Client: The target is a fructokinase from Bacillota, possibly just one domain of it: MVLVTKSKSSPTPIFYRDADYHIEYSDELKYLIENTKIVHFSSWPISRNPSRSTVEILIDECKKYDVLVCYDPNYHSMIWERGHDGREYIKSLIAKVDIIKPSKDDAERIFGKDTPENQLNKFLDLGAKLVILTLGKDGAIVSNGEEIIRFNTLADEVVDTTGAGDAFWSGFYSGLIKGYTLKKSLELGFAVSAYKLRYVGAIVDLPDIETLKSMYDL

The starting design is a 66-residue minibinder: MEEIARRYQALFNVDPDNPFELERLEYDEKARVYIATYRDSDGITIVVRFTKEGNILLIHIELPEN

Predicted structure:
Amino acid sequence: MVLVTKSKSSPTPIFYRDADYHIEYSDELKYLIENTKIVHFSSWPISRNPSRSTVEILIDECKKYDVLVCYDPNYHSMIWERGHDGREYIKSLIAKVDIIKPSKDDAERIFGKDTPENQLNKFLDLGAKLVILTLGKDGAIVSNGEEIIRFNTLADEVVDTTGAGDAFWSGFYSGLIKGYTLKKSLELGFAVSAYKLRYVGAIVDLPDIETLKSMYDL
Amino acid sequence: MEEIARRYQALFNVDPDNPFELERLEYDEKARVYIATYRDSDGITIVVRFTKEGNILLIHIELPEN
Repeated sequence: MVLVTKSKSSPTPIFYRDADYHIEYSDELKYLIENTKIVHFSSWPISRNPSRSTVEILIDECKKYDVLVCYDPNYHSMIWERGHDGREYIKSLIAKVDIIKPSKDDAERIFGKDTPENQLNKFLDLGAKLVILTLGKDGAIVSNGEEIIRFNTLADEVVDTTGAGDAFWSGFYSGLIKGYTLKKSLELGFAVSAYKLRYVGAIVDLPDIETLKSMYDL
Repeated sequence: MEEIARRYQALFNVDPDNPFELERLEYDEKARVYIATYRDSDGITIVVRFTKEGNILLIHIELPEN
């Protein structure tokens, strides 16, 4: 929720963070991992304890059960504790992550400016098994370390970027769950994201898969 | 909070013939997070942990039971 007050011009927007780091590890969470195929986390729960420790334990459990670990960095320096910007912590965690989807901005905030290919390789060198580097209007590059697959942007109209990352993940996971190949799952994720970008707000009623394929020549 | 949970439901409904439906919405008072559980007709389950502001913290996806 974005709170708009008389202090809208305040120089310091304050996210209310009271609930986003209180997740503690439990036997219930451990049991759920045993039955899980995909775990997805963002930077929010790893930015502070106790949720940081909980996510670390969950990731370690995921490796025991062949659970796919997916990470969305969505880096913002402001979510980390004072005196720490989280970059070194994120770098240390990447070796435990199967799929990471950094934006160009995430990569630059974590590693500094560099070419997209060098940024991709930095994530791979840290141990990520699949890197999905999004480049905005320049599309995306994806690699597992053996080859680079390039995707042109599918977005033809950008009205509101809110929720576009979540839309990508939802399409991507839906493809994986339905048994699509990696490439087709990526295409579906990018198509859902492109469709969402055309509309205001985070909630968009999606057309059926065949309509999406037709709209974006997939 | 139901509105936020339905927002995430819409994002996962890529296949309109087999939609995910919100099965359960809970509040974990100790962790101070909402837990939304979605299920499709094949029994595939998505669980989203999110803040009252709508920030996704964790997602996990489970296979259907035997």

How does it sit?

Consultant: Nothing here is measured in a lab; structures and outcomes alike are computed predictions. The binder's fourth strand pairs with a target strand, binder Ile59 and Ile61 making backbone hydrogen bonds to target His40, Lys37 and Ile38. Binder Leu11 and Phe12, in the first helix, and Val14, just beyond it, lie against the target helix bearing Ala167, Ser170 and Ser174. Binder Asp15 forms a salt bridge with target Lys178.

Client: The first round combines A31S, V33M, E53K and I56V. What happens?

Consultant: Binder Ala31, in a loop, and Val33, in strand 2, rest on target Ile23. In another loop, Glu53 grazes the target and Ile56 hydrogen-bonds to target Ser42 through its backbone. The set is expected to reduce affinity. No reliable pose emerges; the fit around target Ile23 may suffer, but no single substitution can be blamed.

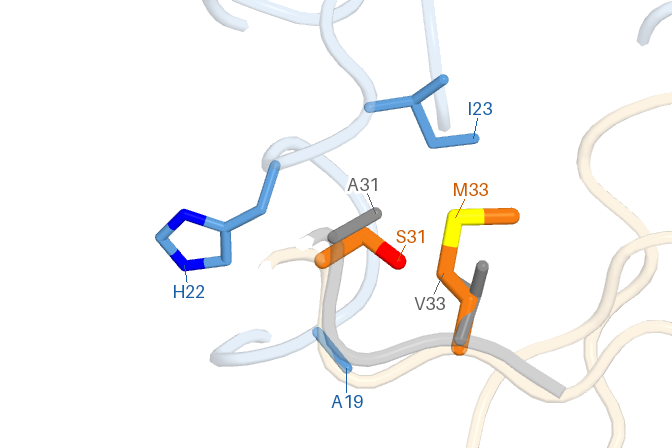
A31S and V33M are overlaid on the earlier pose near target His22 and Ile23, with old side chains gray, new ones orange and target residues blue. These views use one predicted model apiece and draw its polar contacts as dashes; only those that persist from model to model count as bonds in the text.

Client: What about H60Q?

Consultant: Binder His60, in strand 4, lies against target Leu32. The substitution is expected to enhance affinity and becomes the incumbent, the best design so far. Glutamine touches the same leucine, so the contacts don't explain the gain.

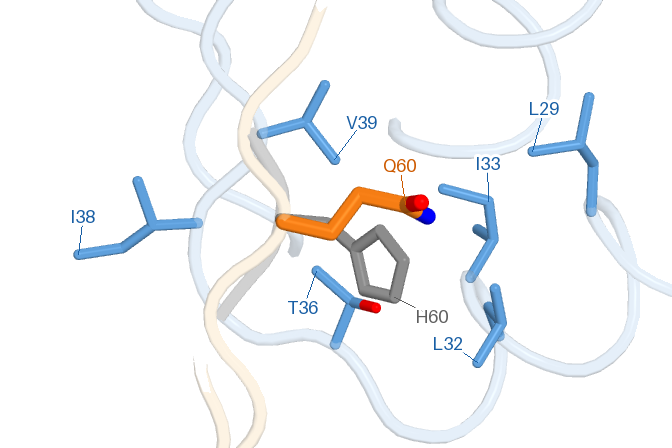
H60Q is shown with target Leu29, Leu32 and Val39.

Client: Next are L11T, F12L, I56N and L58V.

Consultant: Binder Leu11 meets target Asp166 and Ala167, Phe12 meets target Ser170, Ile56 bonds to target Ser42, and Leu58, in strand 4, meets target Phe41. Together they are expected to reduce affinity sharply. The binder has no dependable placement, perhaps because nonpolar bulk is trimmed from its helix and strand at once.

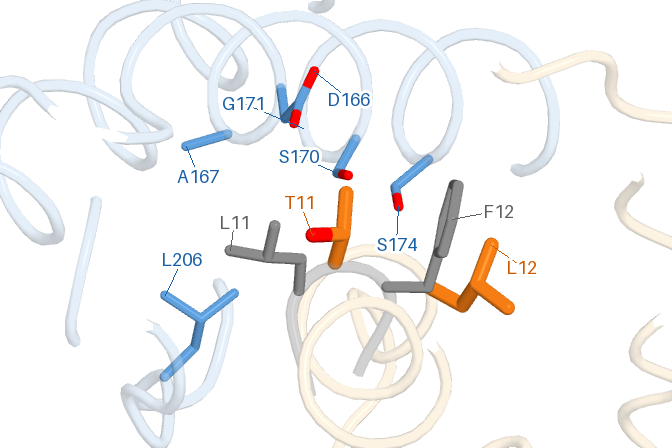
L11T and F12L are overlaid on the earlier pose beside target Asp166, Ala167 and Ser170.

Client: And R32W with I56Y?

Consultant: Binder Arg32, in strand 2, touches target Ala19, and Ile56 has its backbone bond to target Ser42. Predicted affinity stays about level, so the incumbent remains. Tryptophan reaches target Asp18, Ala19 and His22, and tyrosine hydrogen-bonds to target His40, but binder Leu58 leaves target Phe41. The gains and losses may cancel.

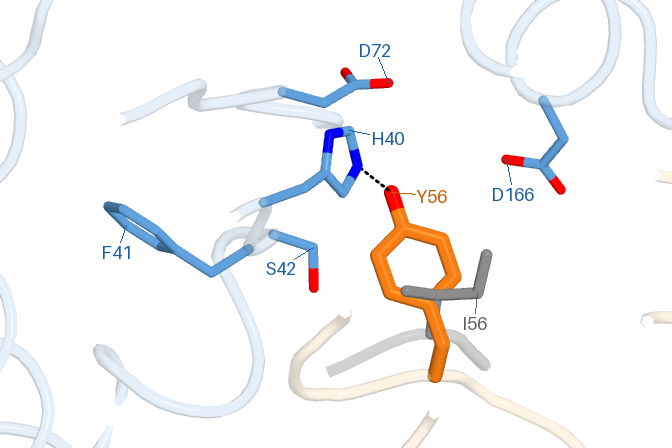
I56Y is shown with target His40, Phe41 and Ser42.

Client: How do I56P, L57V, L58M and Q60W fare?

Consultant: Binder Ile56 and Leu57 both bond to target Ser42 through the backbone, and Leu57, in strand 4, also touches target Ile23, Trp44 and Pro45. Binder Leu58 and Gln60 contact target Phe41 and Leu32, respectively. This round is expected to reduce affinity greatly. No convincing pose is found. Proline lacks an amide hydrogen and restricts the backbone, so it could upset strand pairing, though it isn't tested alone.

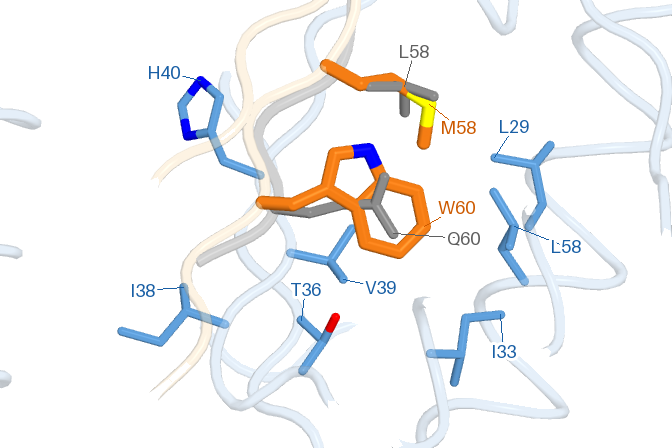
Q60W and L58M are shown with target Leu29, Val39 and Leu58.

Client: What of F12W, V14T, A31V and E53N?

Consultant: Binder Phe12 rests on target Ser170 and Ala31 on target Ile23, while Val14 and Glu53 each touch and hydrogen-bond to a target residue, Ile209 and Met1 respectively. The combination is expected to reduce affinity. Tryptophan adds target Tyr173 and valine adds target His22, but threonine keeps only the backbone bond and asparagine loses the bond to Met1. Those losses may outweigh the additions.

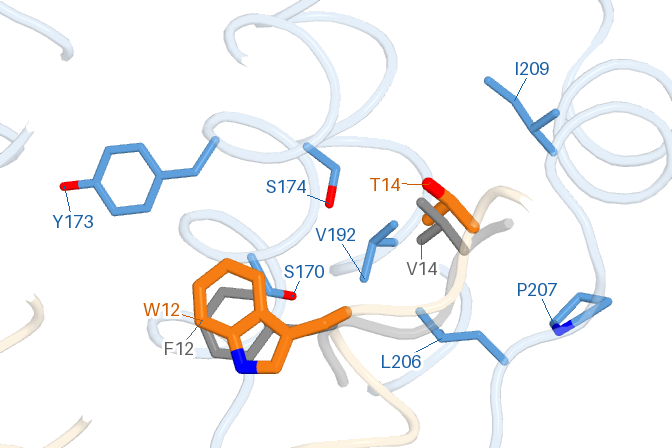
V14T and F12W are shown with target Ser170, Tyr173 and Ile209.

Client: Suppose we take Q60F alone.

Consultant: Binder Gln60 contacts only target Leu32. Phenylalanine is expected to enhance affinity greatly, and it becomes the incumbent. The ring reaches target Leu29, Leu32, Ile33, Thr36, Val39 and Leu58, a largely hydrophobic pocket between helix and strand. It probably buries greasy surface that polar glutamine leaves poorly filled.

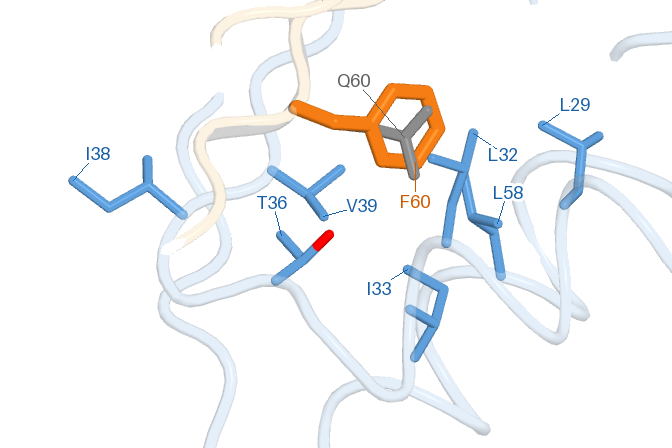
Q60F is shown among target Leu29, Leu32, Ile33, Thr36, Val39 and Leu58.

Client: What do R6M and P16L do?

Consultant: Binder Arg6, in the first helix, has no lasting target contact, and Pro16, in a loop, touches target Asp208. Little change in affinity is expected, and neither is kept. Methionine makes no steady contact either, and leucine adds target Pro207, apparently too marginal a contact to matter.

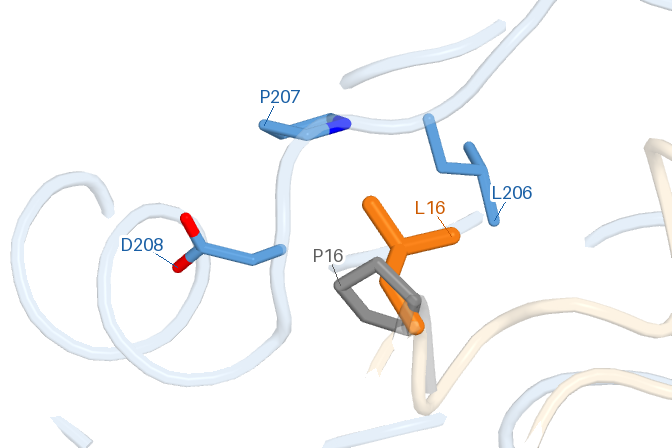
P16L is shown beside target Pro207 and Asp208.

Client: How about R32N and R49T?

Consultant: Binder Arg32 now forms a salt bridge with target Asp18, and Arg49, in strand 3, forms one with target Glu28. Affinity is predicted to hold roughly steady, leaving the incumbent in place. Asparagine bonds to the backbone of target Asp18, and threonine only brushes target Ile23. Both bridges seem dispensable, perhaps because water competes for those charges.

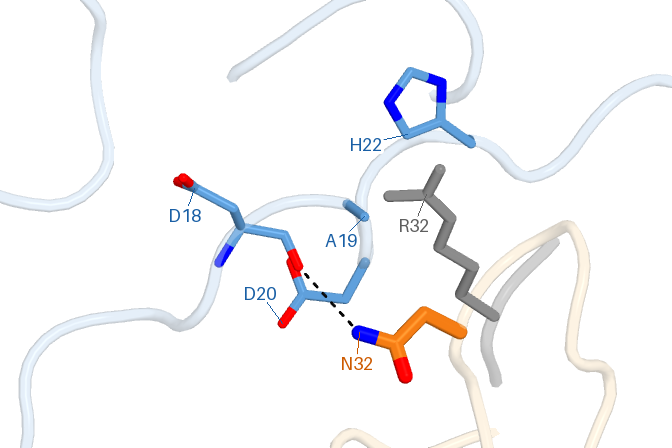
R32N is shown with target Asp18, Ala19 and His22.

Client: The next round pairs T51D with E62L.

Consultant: Binder Thr51, in a loop, touches target Asp20, and Glu62, in strand 4, touches target Asn35. The pair is expected to enhance affinity and is carried forward. Aspartate settles against target Tyr21, leucine adds target Leu32, and binder Ala31 gains a backbone bond with target His22. A better fit to that target loop could help, as could removing a charge near Leu32; this round can't separate them.

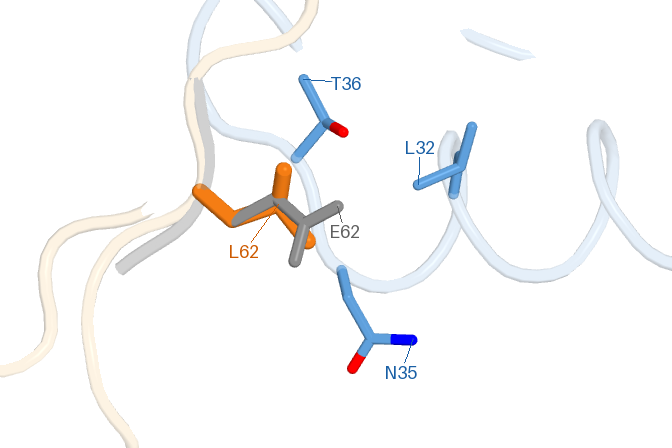
E62L is shown with target Leu32, Asn35 and Thr36.

Client: And I4V?

Consultant: Binder Ile4, in the first helix, makes no steady contact with the target. Predicted affinity is essentially unchanged, and isoleucine stays. Valine also stays clear, so the missing methyl group probably goes unnoticed.

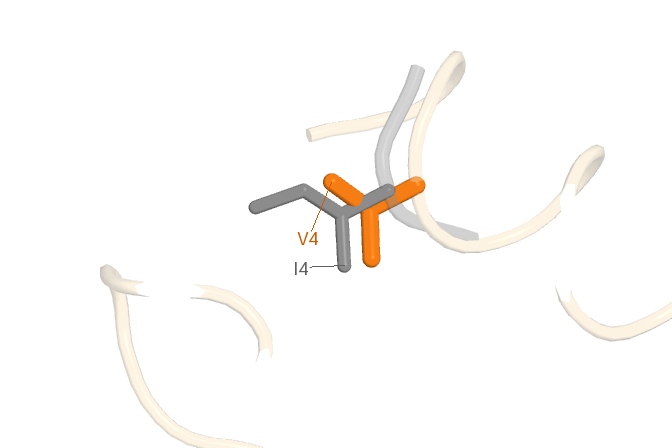
I4V is shown with no target residue close enough to draw.

Client: What does R49F do?

Consultant: It replaces binder Arg49, the salt-bridge partner of target Glu28. No real shift in affinity is expected, so the incumbent stands. The ring lies on target Leu29 and Leu32, possibly an even trade, though the earlier variant with threonine suggests this position simply matters little.

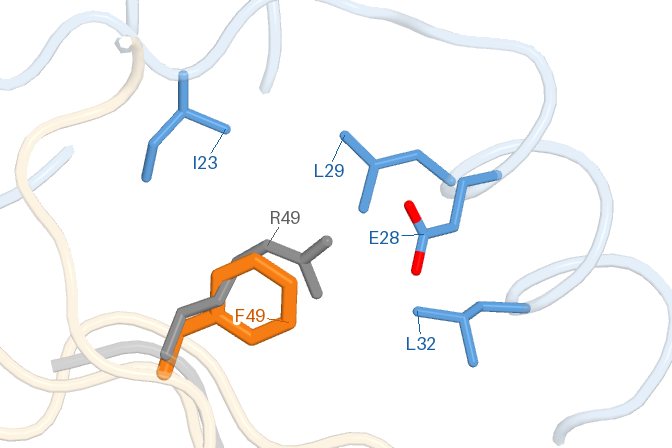
R49F is shown with target Glu28, Leu29 and Leu32.

Client: What about F60T?

Consultant: Binder Phe60 occupies the pocket lined by target Leu29, Leu32, Ile33, Thr36 and Val39. Threonine is expected to reduce affinity and is dropped. It only skims the lining, and binder Leu58 loses target Phe41. As with histidine and glutamine, a smaller, more polar side chain seems to fill the pocket poorly.

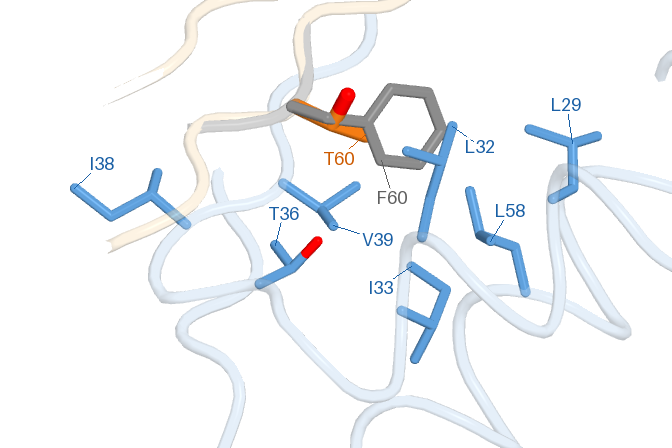
F60T is shown among target Leu32, Thr36, Ile38 and Val39.

Client: And L57E?

Consultant: Binder Leu57 nestles against target Tyr21, Trp44 and Pro45, with a backbone bond to target Ser42. The substitution is expected to reduce affinity, so leucine stays. Glutamate touches target Ile23, Trp44 and Pro45 but loses Tyr21 and the backbone bond. Stripping water from a charge in such nonpolar surroundings is probably costly.

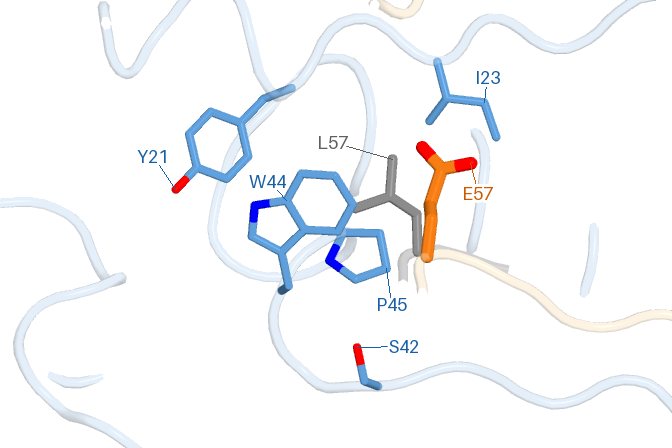
L57E is shown with target Tyr21, Ser42, Trp44 and Pro45.

Client: What follows from L62A?

Consultant: Binder Leu62 touches target Leu32 and Asn35. Affinity is expected to stay much the same, and the incumbent holds. Alanine keeps only Asn35, while binder Leu63 gains a backbone bond to that residue. The earlier gain may therefore owe more to T51D, or to removing glutamate, than to leucine's bulk.

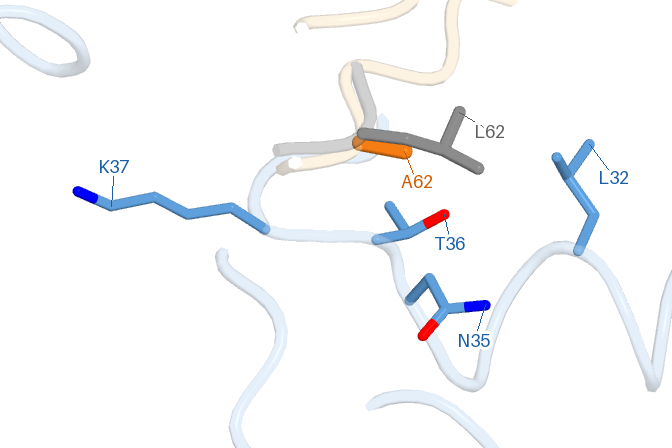
L62A is shown beside target Leu32 and Asn35.

Client: How do A31P and L63F fare?

Consultant: Binder Ala31 touches target Ile23 and makes its backbone bond with target His22; Leu63, just past strand 4, lies on target Lys37 and Ile177. Together they are expected to reduce affinity, and both are set aside. Phenylalanine keeps the same partners. Proline touches His22 and Ile23 but loses the hydrogen bond, which it cannot donate, making it the likelier but unproven cause.

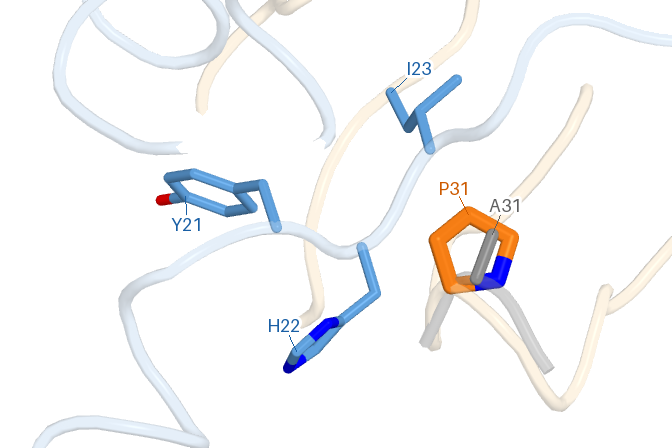
A31P is shown with target Tyr21, His22 and Ile23.

Client: What about N13S, I44T, V48I and N55R?

Consultant: In the binder's loops, Asn13 grazes target Leu206 and Asn55 touches target Trp44. In strand 3, Ile44 meets target Ile177, while Val48 has no steady partner. The set is expected to enhance affinity and becomes the incumbent. Threonine and arginine keep the old partners, serine and isoleucine have none, and binder Phe12 regains target Ser170. Arginine might make a cation–π interaction with the tryptophan, but the contacts don't single out a cause.

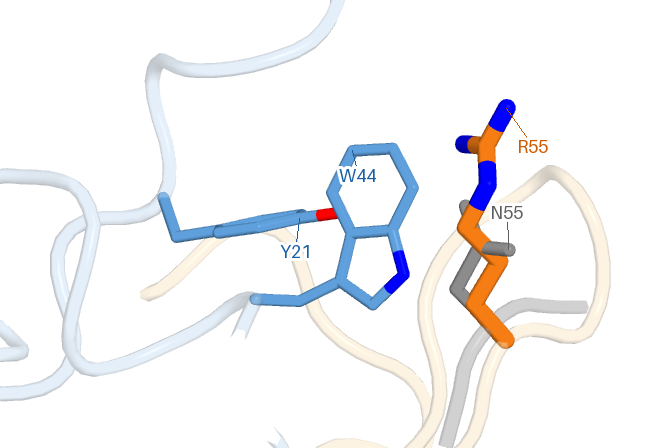
N55R is shown with target Tyr21 and Trp44.

Client: And R32G, L57S, L58P and F60Y?

Consultant: Binder Arg32 now only skims the target loop around Tyr21. Binder Leu57 sits on target Tyr21, Trp44 and Pro45, binder Leu58 on target Phe41 and Leu58, and Phe60 in its pocket. The round is expected to reduce affinity severely. No trustworthy pose remains. A mid-strand proline and polar groups at two hydrophobic sites are all plausible causes, none isolated.

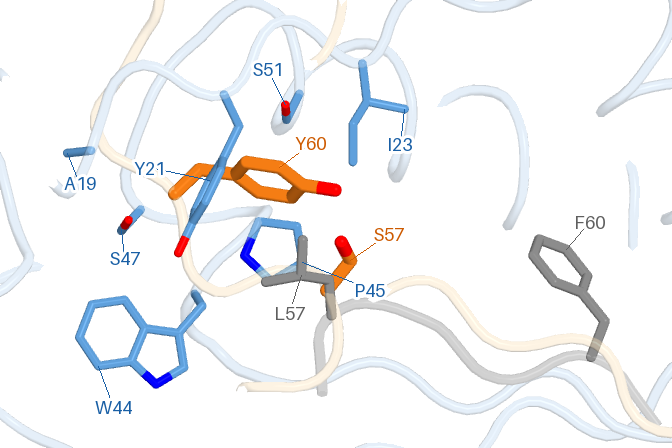
F60Y and L57S are overlaid on the earlier pose, with target Tyr21, Trp44 and Pro45 drawn.

Client: Which design is best overall?

Consultant: The incumbent carrying N13S, I44T, V48I, T51D, N55R, H60F and E62L. It has a confidently modelled interface and far higher predicted affinity than the start: MEEIARRYQALFSVDPDNPFELERLEYDEKARVYIATYRDSDGTTIVIRFDKEGRILLIFILLPEN

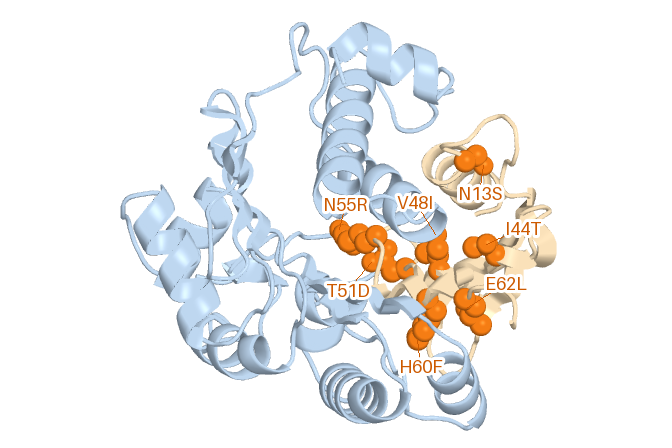
The final complex has the target in pale blue and the binder in pale orange, with side chains that differ from the start as orange spheres.

Client: So what does this target want from a binder?

Consultant: The predictions favor a strand paired along target Lys37 to Ser42, with hydrophobic side chains on both faces. The clearest preferences are phenylalanine at binder position 60, filling the pocket around target Leu32 and Val39, and leucine over glutamate at 57, against target Tyr21 and Trp44. Binder Leu58, Ile59 and Ile61 complete the strand, with Leu11, Phe12 and Val14 on the nearby target helix and Ala31 on target Ile23, though none of these is tested alone. Binder Asp51 and Arg55 arrive in favorable groups, while positions 4, 6, 16, 32, 49 and 62 tolerate the changes tried in otherwise intact designs. The predictions argue against a small polar residue at 60, a negative charge at 57 and, less certainly, proline where the binder's backbone hydrogen-bonds to the target or runs along its strand.